The target is tRNA 2-thiouridine synthesizing protein B from Thiopseudomonas alkaliphila. Its site spans strands, helices and loops, and takes in the C-terminal end of the chain. The binder is an 89-residue minibinder. Every structure and every effect on binding described here comes from computation, not experiment.

Target sequence: MNQNLPATLHVVATSPYSQQELALCLMAYAATDQLLLVGDAVYGLVQLSGVLSQIAHAGQLYALEEDLQARNIHLPAGVKAINYVGFVELSIQAQRVCTW

Starting design: RRTFTKPEQFVRLMFLMMRYFYEIDEIERPRATFDNETLTITITLDGETFEFRNFDDVIDFIEEEFADYDEEAREEIIEEVKAIREEYQ

The two are predicted to dock like this:
Amino acid sequence: MNQNLPATLHVVATSPYSQQELALCLMAYAATDQLLLVGDAVYGLVQLSGVLSQIAHAGQLYALEEDLQARNIHLPAGVKAINYVGFVELSIQAQRVCTW
Amino acid sequence: RRTFTKPEQFVRLMFLMMRYFYEIDEIERPRATFDNETLTITITLDGETFEFRNFDDVIDFIEEEFADYDEEAREEIIEEVKAIREEYQ
Repeated sequence: MNQNLPATLHVVATSPYSQQELALCLMAYAATDQLLLVGDAVYGLVQLSGVLSQIAHAGQLYALEEDLQARNIHLPAGVKAINYVGFVELSIQAQRVCTW
Repeated sequence: RRTFTKPEQFVRLMFLMMRYFYEIDEIERPRATFDNETLTITITLDGETFEFRNFDDVIDFIEEEFADYDEEAREEIIEEVKAIREEYQ
């Protein structure tokens, strides 16, 4: 059980176009982690590329559904839309939760 | 003083704390973590690390370390912290 748990759930809330928090998170990101984009951070999905695209293809990239809808952002392939219940579930399953 | 016992509590509290610290210009790159094994929230502000095991320690921290900061904002976040505490008893 513990061997299959994600090590860290990273939560980023700021736009990658105005803040460096997502970029800093991606520099610290480990292969066993998961990433959840909330708030303005979902703008990082407008042009999914680089490390973020790799995280999505690994099935490790999440976004809050309500934040996508509020900003009219289309969910890219490989990215998982979740609600608050899903956020709590990810947090419980991770060894650690880290906000940026 | 009650320790954190429910996952929703730490998720909501961490997000609230980060929103609050993000608005303070003097603080660079605030970070918060919650460790599911120790049930501890760790907050790093400007290279200094603070650990919290319950809501009351968070409230005390905000009242003491940010006493001179915007009173209205401080009171608002403290009320939100208390609301989370009461919701999950």

The starting design, which has no reliable placement on the target, is the first running best. Swaps always refer to binder residues.

R29Q/F34N is predicted to be a looser binder than the running best and is dropped. It removes a positive charge from a loop and makes an aromatic position in the first strand polar. Neither design has a dependable pose, so contacts cannot explain the loss.

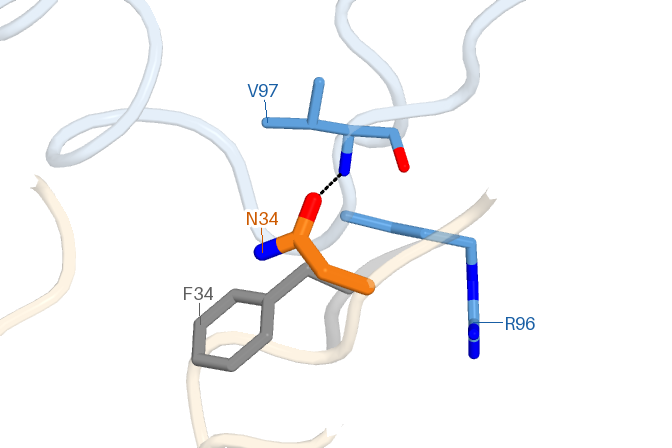
F34N near target R96 and V97, with the old side chain gray, the new one orange and target residues blue, as in all close-ups. Each close-up shows one of several predicted models, with close polar atoms joined by dashes; a bond that most other predictions lack is treated as absent in the text.

With E8P/P30L in place, the target is predicted to be engaged less well. Proline enters the first helix, where it may disturb backbone hydrogen bonding, and leaves a loop. The placement is still too uncertain to blame either swap, and both are discarded.

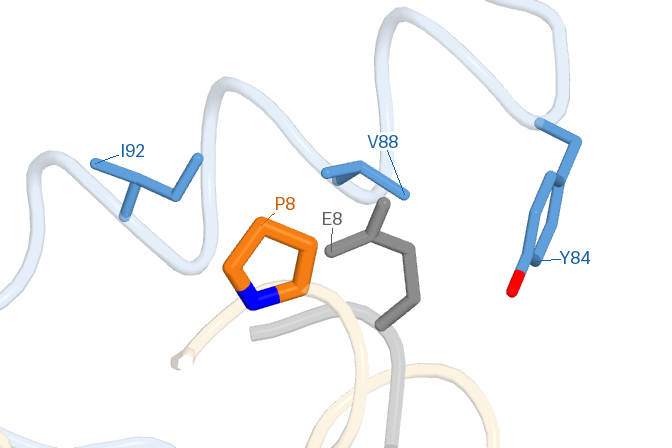
E8P with target Y84, V88 and I92.

The model estimates that R12K/F34I leaves binding about unchanged. Helix position 12 stays positive and strand position 34 stays hydrophobic. No trustworthy pose emerges, and the starting design stays.

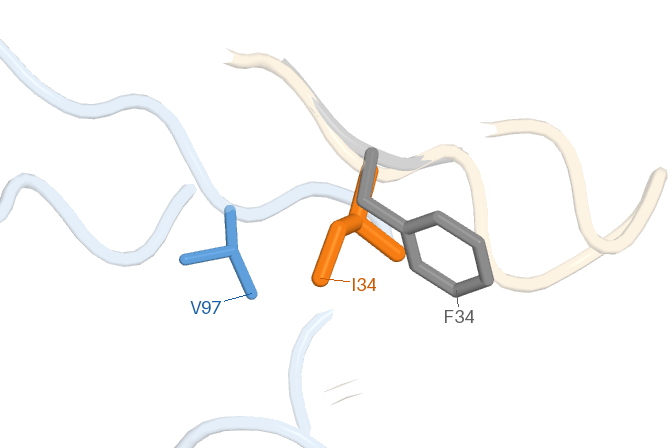
F34I with target V97.

E8A/P30F is classed as neutral for predicted affinity and is not kept. Alanine suits a helix better than the proline tried earlier, but the loop swap differs too, and there is no settled interface to interpret.

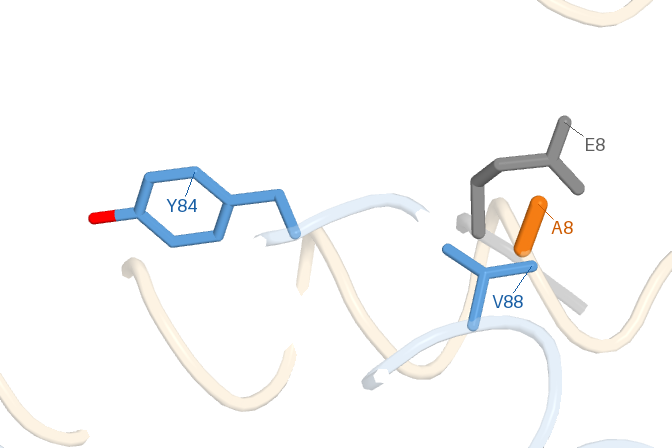
E8A with target Y84 and V88.

Per the model, R12Y/R31E probably lowers affinity. It removes a positive charge from the first helix and reverses one on the first strand. With the binder's position still unresolved, the cause is unknown, and the pair is dropped.

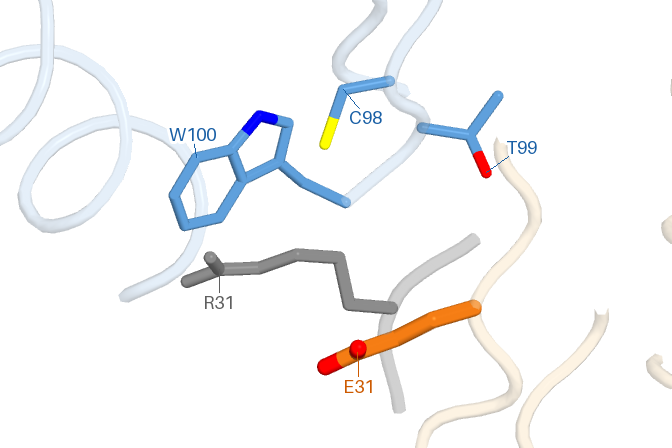
R31E with target C98, T99 and W100.

Y22Q/A32Q is expected to be a better binder and becomes the running best. A credible pose now appears. Binder Q32 pairs backbone to backbone with target T99, makes further hydrogen bonds to it and packs against it, while binder Q22 in the first helix only grazes target A13 and T14. The binder's first strand thus lies along the target's last strand. Position 32 has the richer contacts, though the two swaps are not separated.

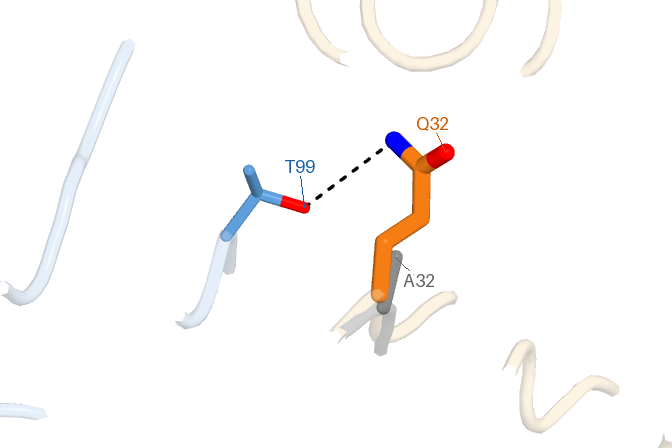
A32Q with target T99.

R29W is predicted to give a looser binder than the running best. The binder's loop arginine hydrogen-bonds to target Q20 and rests on target L24, and with tryptophan the whole pose becomes uncertain. A rigid ring probably cannot replace a flexible chain with a polar tip here. R29 stays.

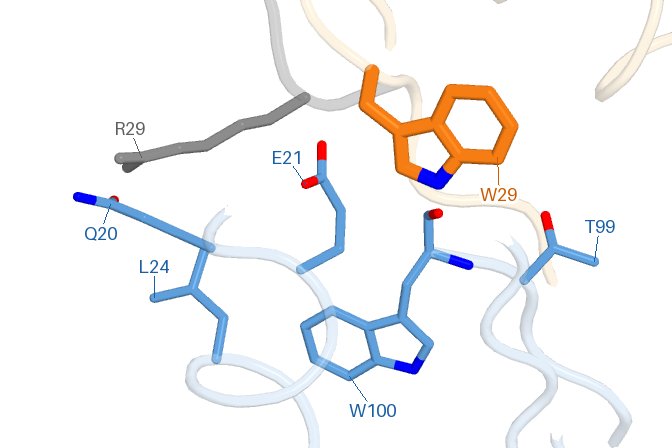
R29W, laid onto the earlier design's pose, with target Q20, E21, L24, T99 and W100.

With T33I in place, the modelled binder engages the target better, and the swap is carried forward. Threonine on the first strand only brushes target V97 and C98, whereas isoleucine packs against C98. It keeps the branching that favors strands and adds nonpolar surface, which plausibly suits the cysteine. Elsewhere, binder E8 gains contact with target I92 and binder F10 loses target V97.

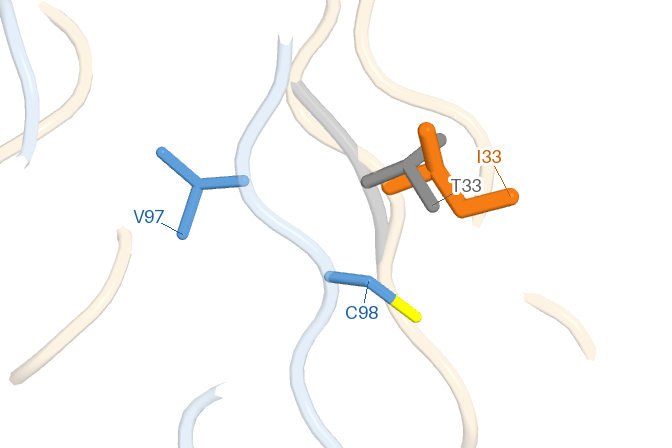
T33I with target V97 and C98.

The model estimates that E8Y/Q32S greatly diminishes binding, and it is dropped. Binder Y8 adds target V88 to the existing contact with I92. Binder S32 keeps the hydrogen bonds to target T99 but no longer packs on it. The first helix also shifts its contacts: binder V11 trades target V88 for S91, binder M14 loses target F87, and binder M18 loses target V11. Either a bulky Y8 or a short S32 could be responsible, but retained hydrogen bonds are not enough to rescue this design.

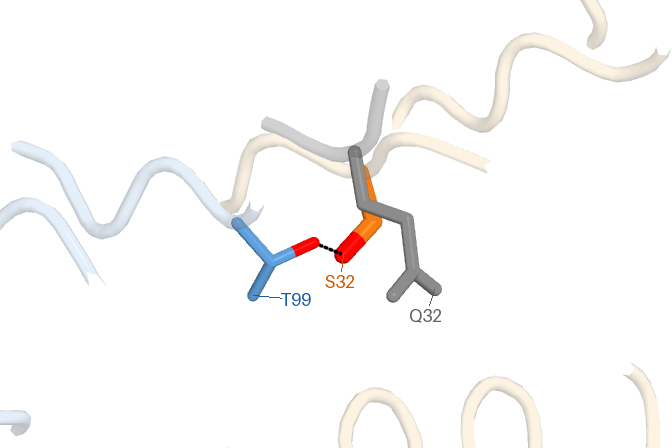
Q32S with target T99.

Q22L is classed as neutral for predicted affinity, so glutamine stays. Binder Q22 skims target A13, and leucine skims A13 and T14. With so little surface in contact, a change in polarity probably matters little.

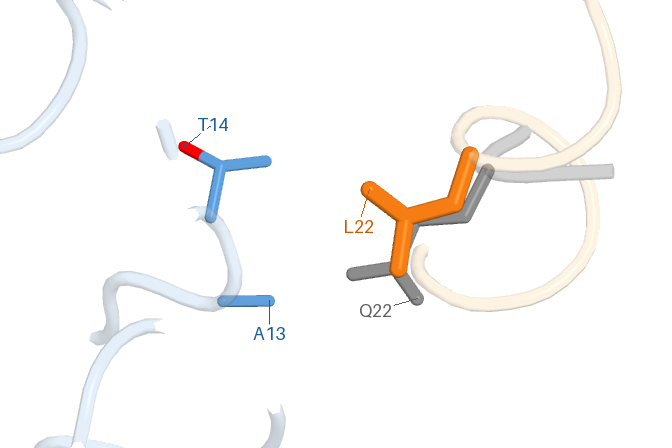
Q22L with target A13 and T14.

Per the model, P7L/V11Q probably lowers affinity. Binder position 7 touches target I92 with either residue. Binder V11 sits against target Y84, F87 and V88, while glutamine reaches only target S91. Binder M14 also loses target F87 and T99, although binder E8 gains target V88. Pulling a hydrophobic side chain out of this nonpolar patch is the likely cost, though V11Q is not tested alone. Neither swap is kept.

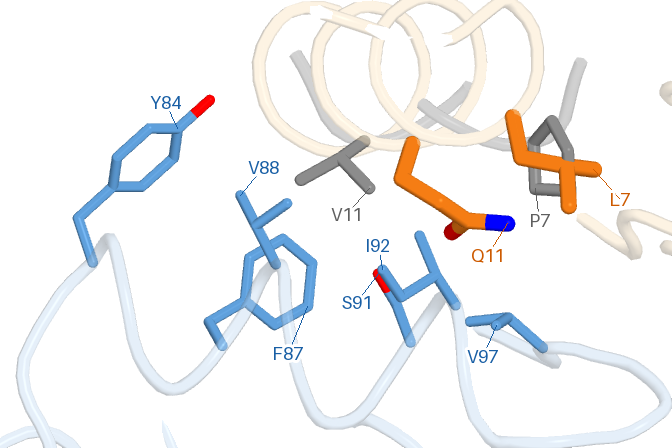
P7L/V11Q with target Y84, F87, V88, S91, I92 and V97.

E8T/F34E is expected to be a far worse binder and is discarded. In the running best, binder E8 lies against target I92 and the backbone of binder F34 pairs with target V97. After the swaps, no reliable pose remains. A charge beside the nonpolar V97 could upset the strand pairing, and threonine is a poor helix former, so either may contribute.

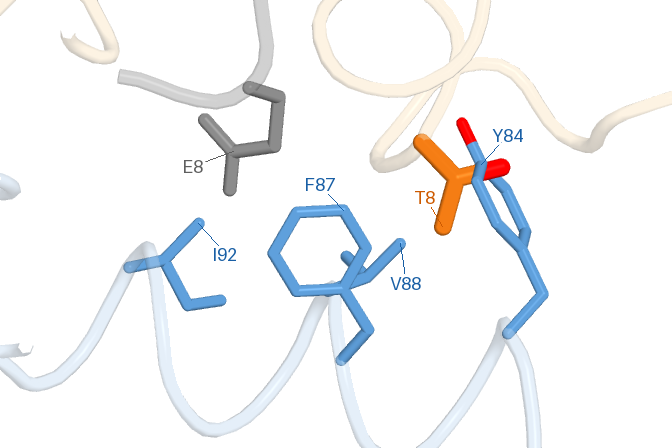
E8T, laid onto the earlier design's pose, with target Y84, F87, V88 and I92.

M18V is predicted to be a looser binder than the running best and is not kept. At this binder helix position, both methionine and valine pack against target V11 and T99, so the contacts do not explain the drop. The smaller valine may fill the space less completely.

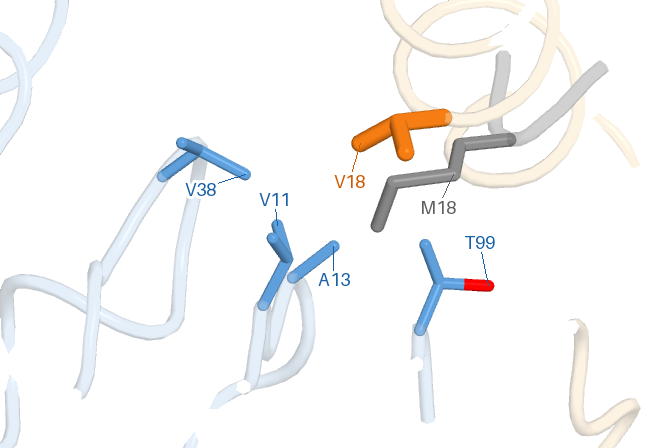
M18V with target V11, A13, V38 and T99.

With Q22F in place, the target is predicted to be engaged less well. Phenylalanine packs on target T14, where glutamine only grazes A13, but binder E8 loses target I92. Since leucine is tolerated, the trouble may be the ring's bulk nudging the helix. Q22 stays.

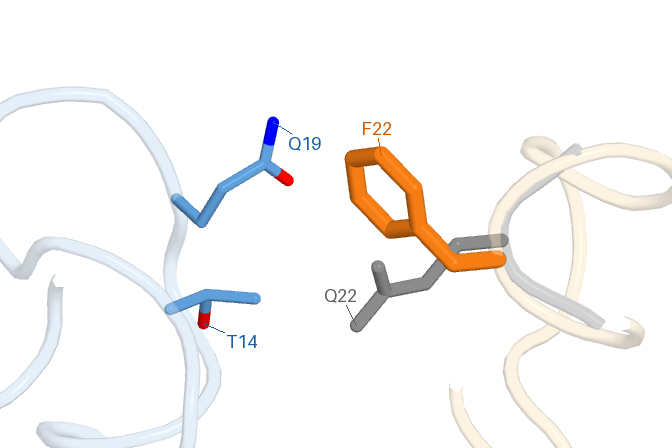
Q22F, with the old binder laid onto the new pose, beside target T14 and Q19.

The model estimates that F4R/Q32M boosts binding, and it becomes the running best. Binder loop position 4 has no lasting target contact with either residue. Binder M32 gives up the glutamine's side-chain hydrogen bond to target T99 but keeps the backbone bonds and the packing. Binder F34 now packs on target V97, and binder V11 gains target S91. Binder N36 moves a hydrogen bond from the backbone of target S91 to that of I92, and binder M14 loses target F87. Set beside the serine design, this suggests that reach matters more than polarity at position 32, although both results involve a second swap.

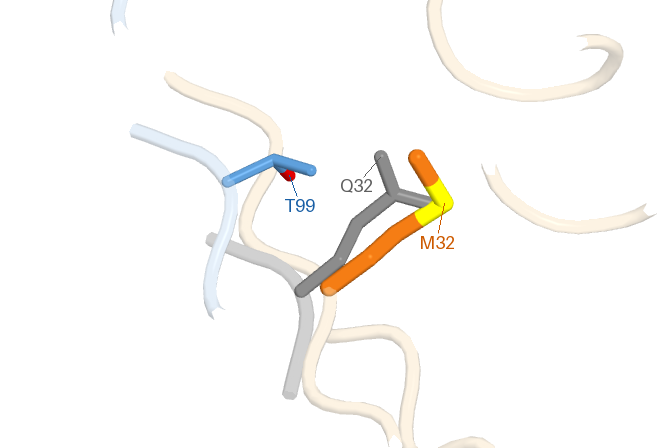
Q32M with target T99.

M18I/E80R is classed as enhancing predicted affinity and is carried forward. Binder I18 keeps target T99 but loses target V11, and position 80, on the third helix, has no persistent target contact before or after. Along the binder's first helix, R19 gains a salt bridge to target D67, Q22 packs on target A13, V11 trades target F87 for I92, and M14 loses target T99. Isoleucine may seat the helix differently from methionine or the smaller valine, or the charge reversal may act indirectly. The credit belongs to the pair.

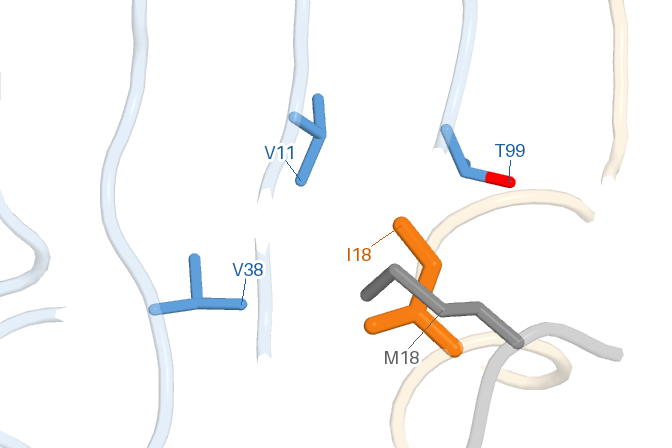
M18I with target V11, V38 and T99.

Per the model, M14L/K82R probably does not alter affinity, and it is not adopted. Leucine in the binder's first helix packs on target V97 as methionine does, and binder I18 picks up target F87. Binder position 82 stays positive and makes no steady contact. Both swaps preserve the side chain's character, which fits the result.

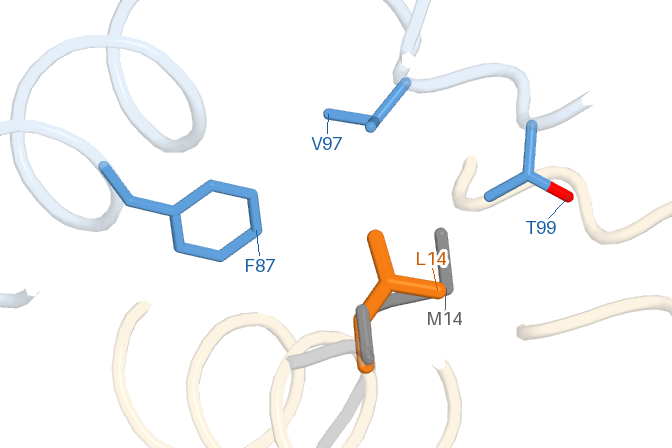
M14L with target F87, V97 and T99.

N36R/F55A is expected to be a better binder and is kept. In the loop after the binder's first strand, R36 retains the asparagine's backbone pairing and packing with target Q95 and its hydrogen bond to the backbone of target I92, but loses the one to target A94. Position 55, in the second helix, has no sustained target contact with either residue. Binder P7 gains packing on target I92. These contacts do not clearly account for the improvement, and neither swap is isolated.

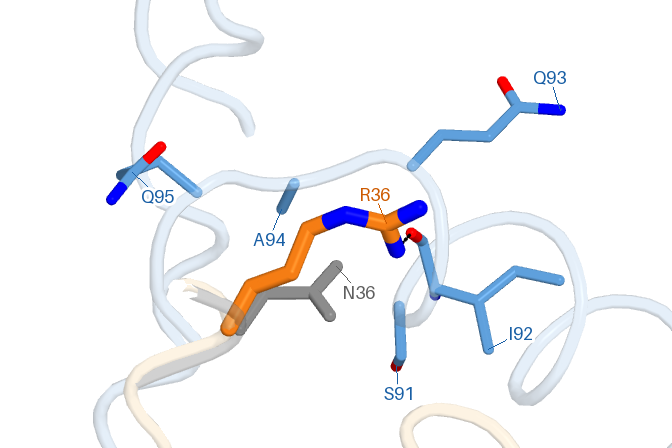
N36R with target S91, I92, Q93, A94 and Q95.

This last design is the overall best, with a confidently modelled interface and far better predicted binding than the start. It carries F4R, M18I, Y22Q, A32M, T33I, N36R, F55A and E80R.

Final design: RRTRTKPEQFVRLMFLMIRYFQEIDEIERPRMIFDRETLTITITLDGETFEFRNADDVIDFIEEEFADYDEEAREEIIERVKAIREEYQ

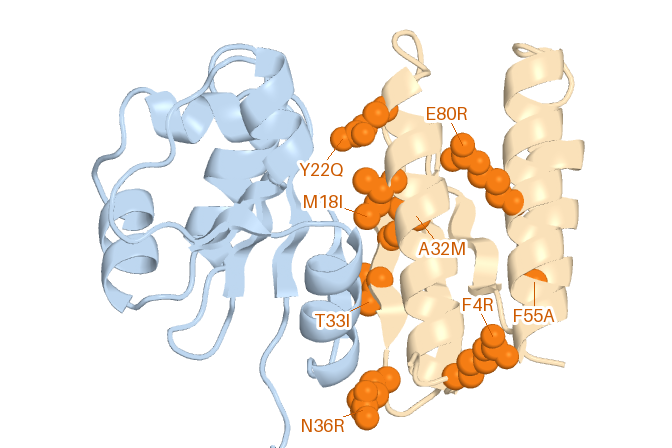
The whole final complex, with the target pale blue, the binder pale orange and side chains that differ from the start as orange spheres.

For this target, the predictions favor a strand paired with its C-terminal strand and a helix packed alongside. The backbones of binder M32, F34 and R36 bond to target T99, V97 and Q95, respectively. Position 32 appears to want a side chain long enough to pack on target T99, and position 34 a hydrophobic one against target V97. Isoleucine at 33, against target C98, is the one gain traced to a single swap. Binder R31 and D35 add packing on target W100 and R96.

On the helix, the predictions favor a nonpolar face: binder P7 and V11 toward target V88, S91 and I92, M14 on target V97, F15 on target L64, Y84 and F87, and I18 on target T99. Polar contacts flank it, with binder R12 hydrogen-bonding to target Y84 and binder R19 forming salt bridges with target E66 and D67. Binder Q22 and R29 finish against target A13 and T14. The roles of F15 and R19 rest on the modelled structure alone, since neither is swapped.

The predictions argue against tryptophan at binder position 29, phenylalanine at 22 and valine at 18. Less certainly, because each comes with a second swap, they also disfavor glutamine at 11, serine at 32, asparagine or glutamate at 34, and proline, tyrosine or threonine at 8.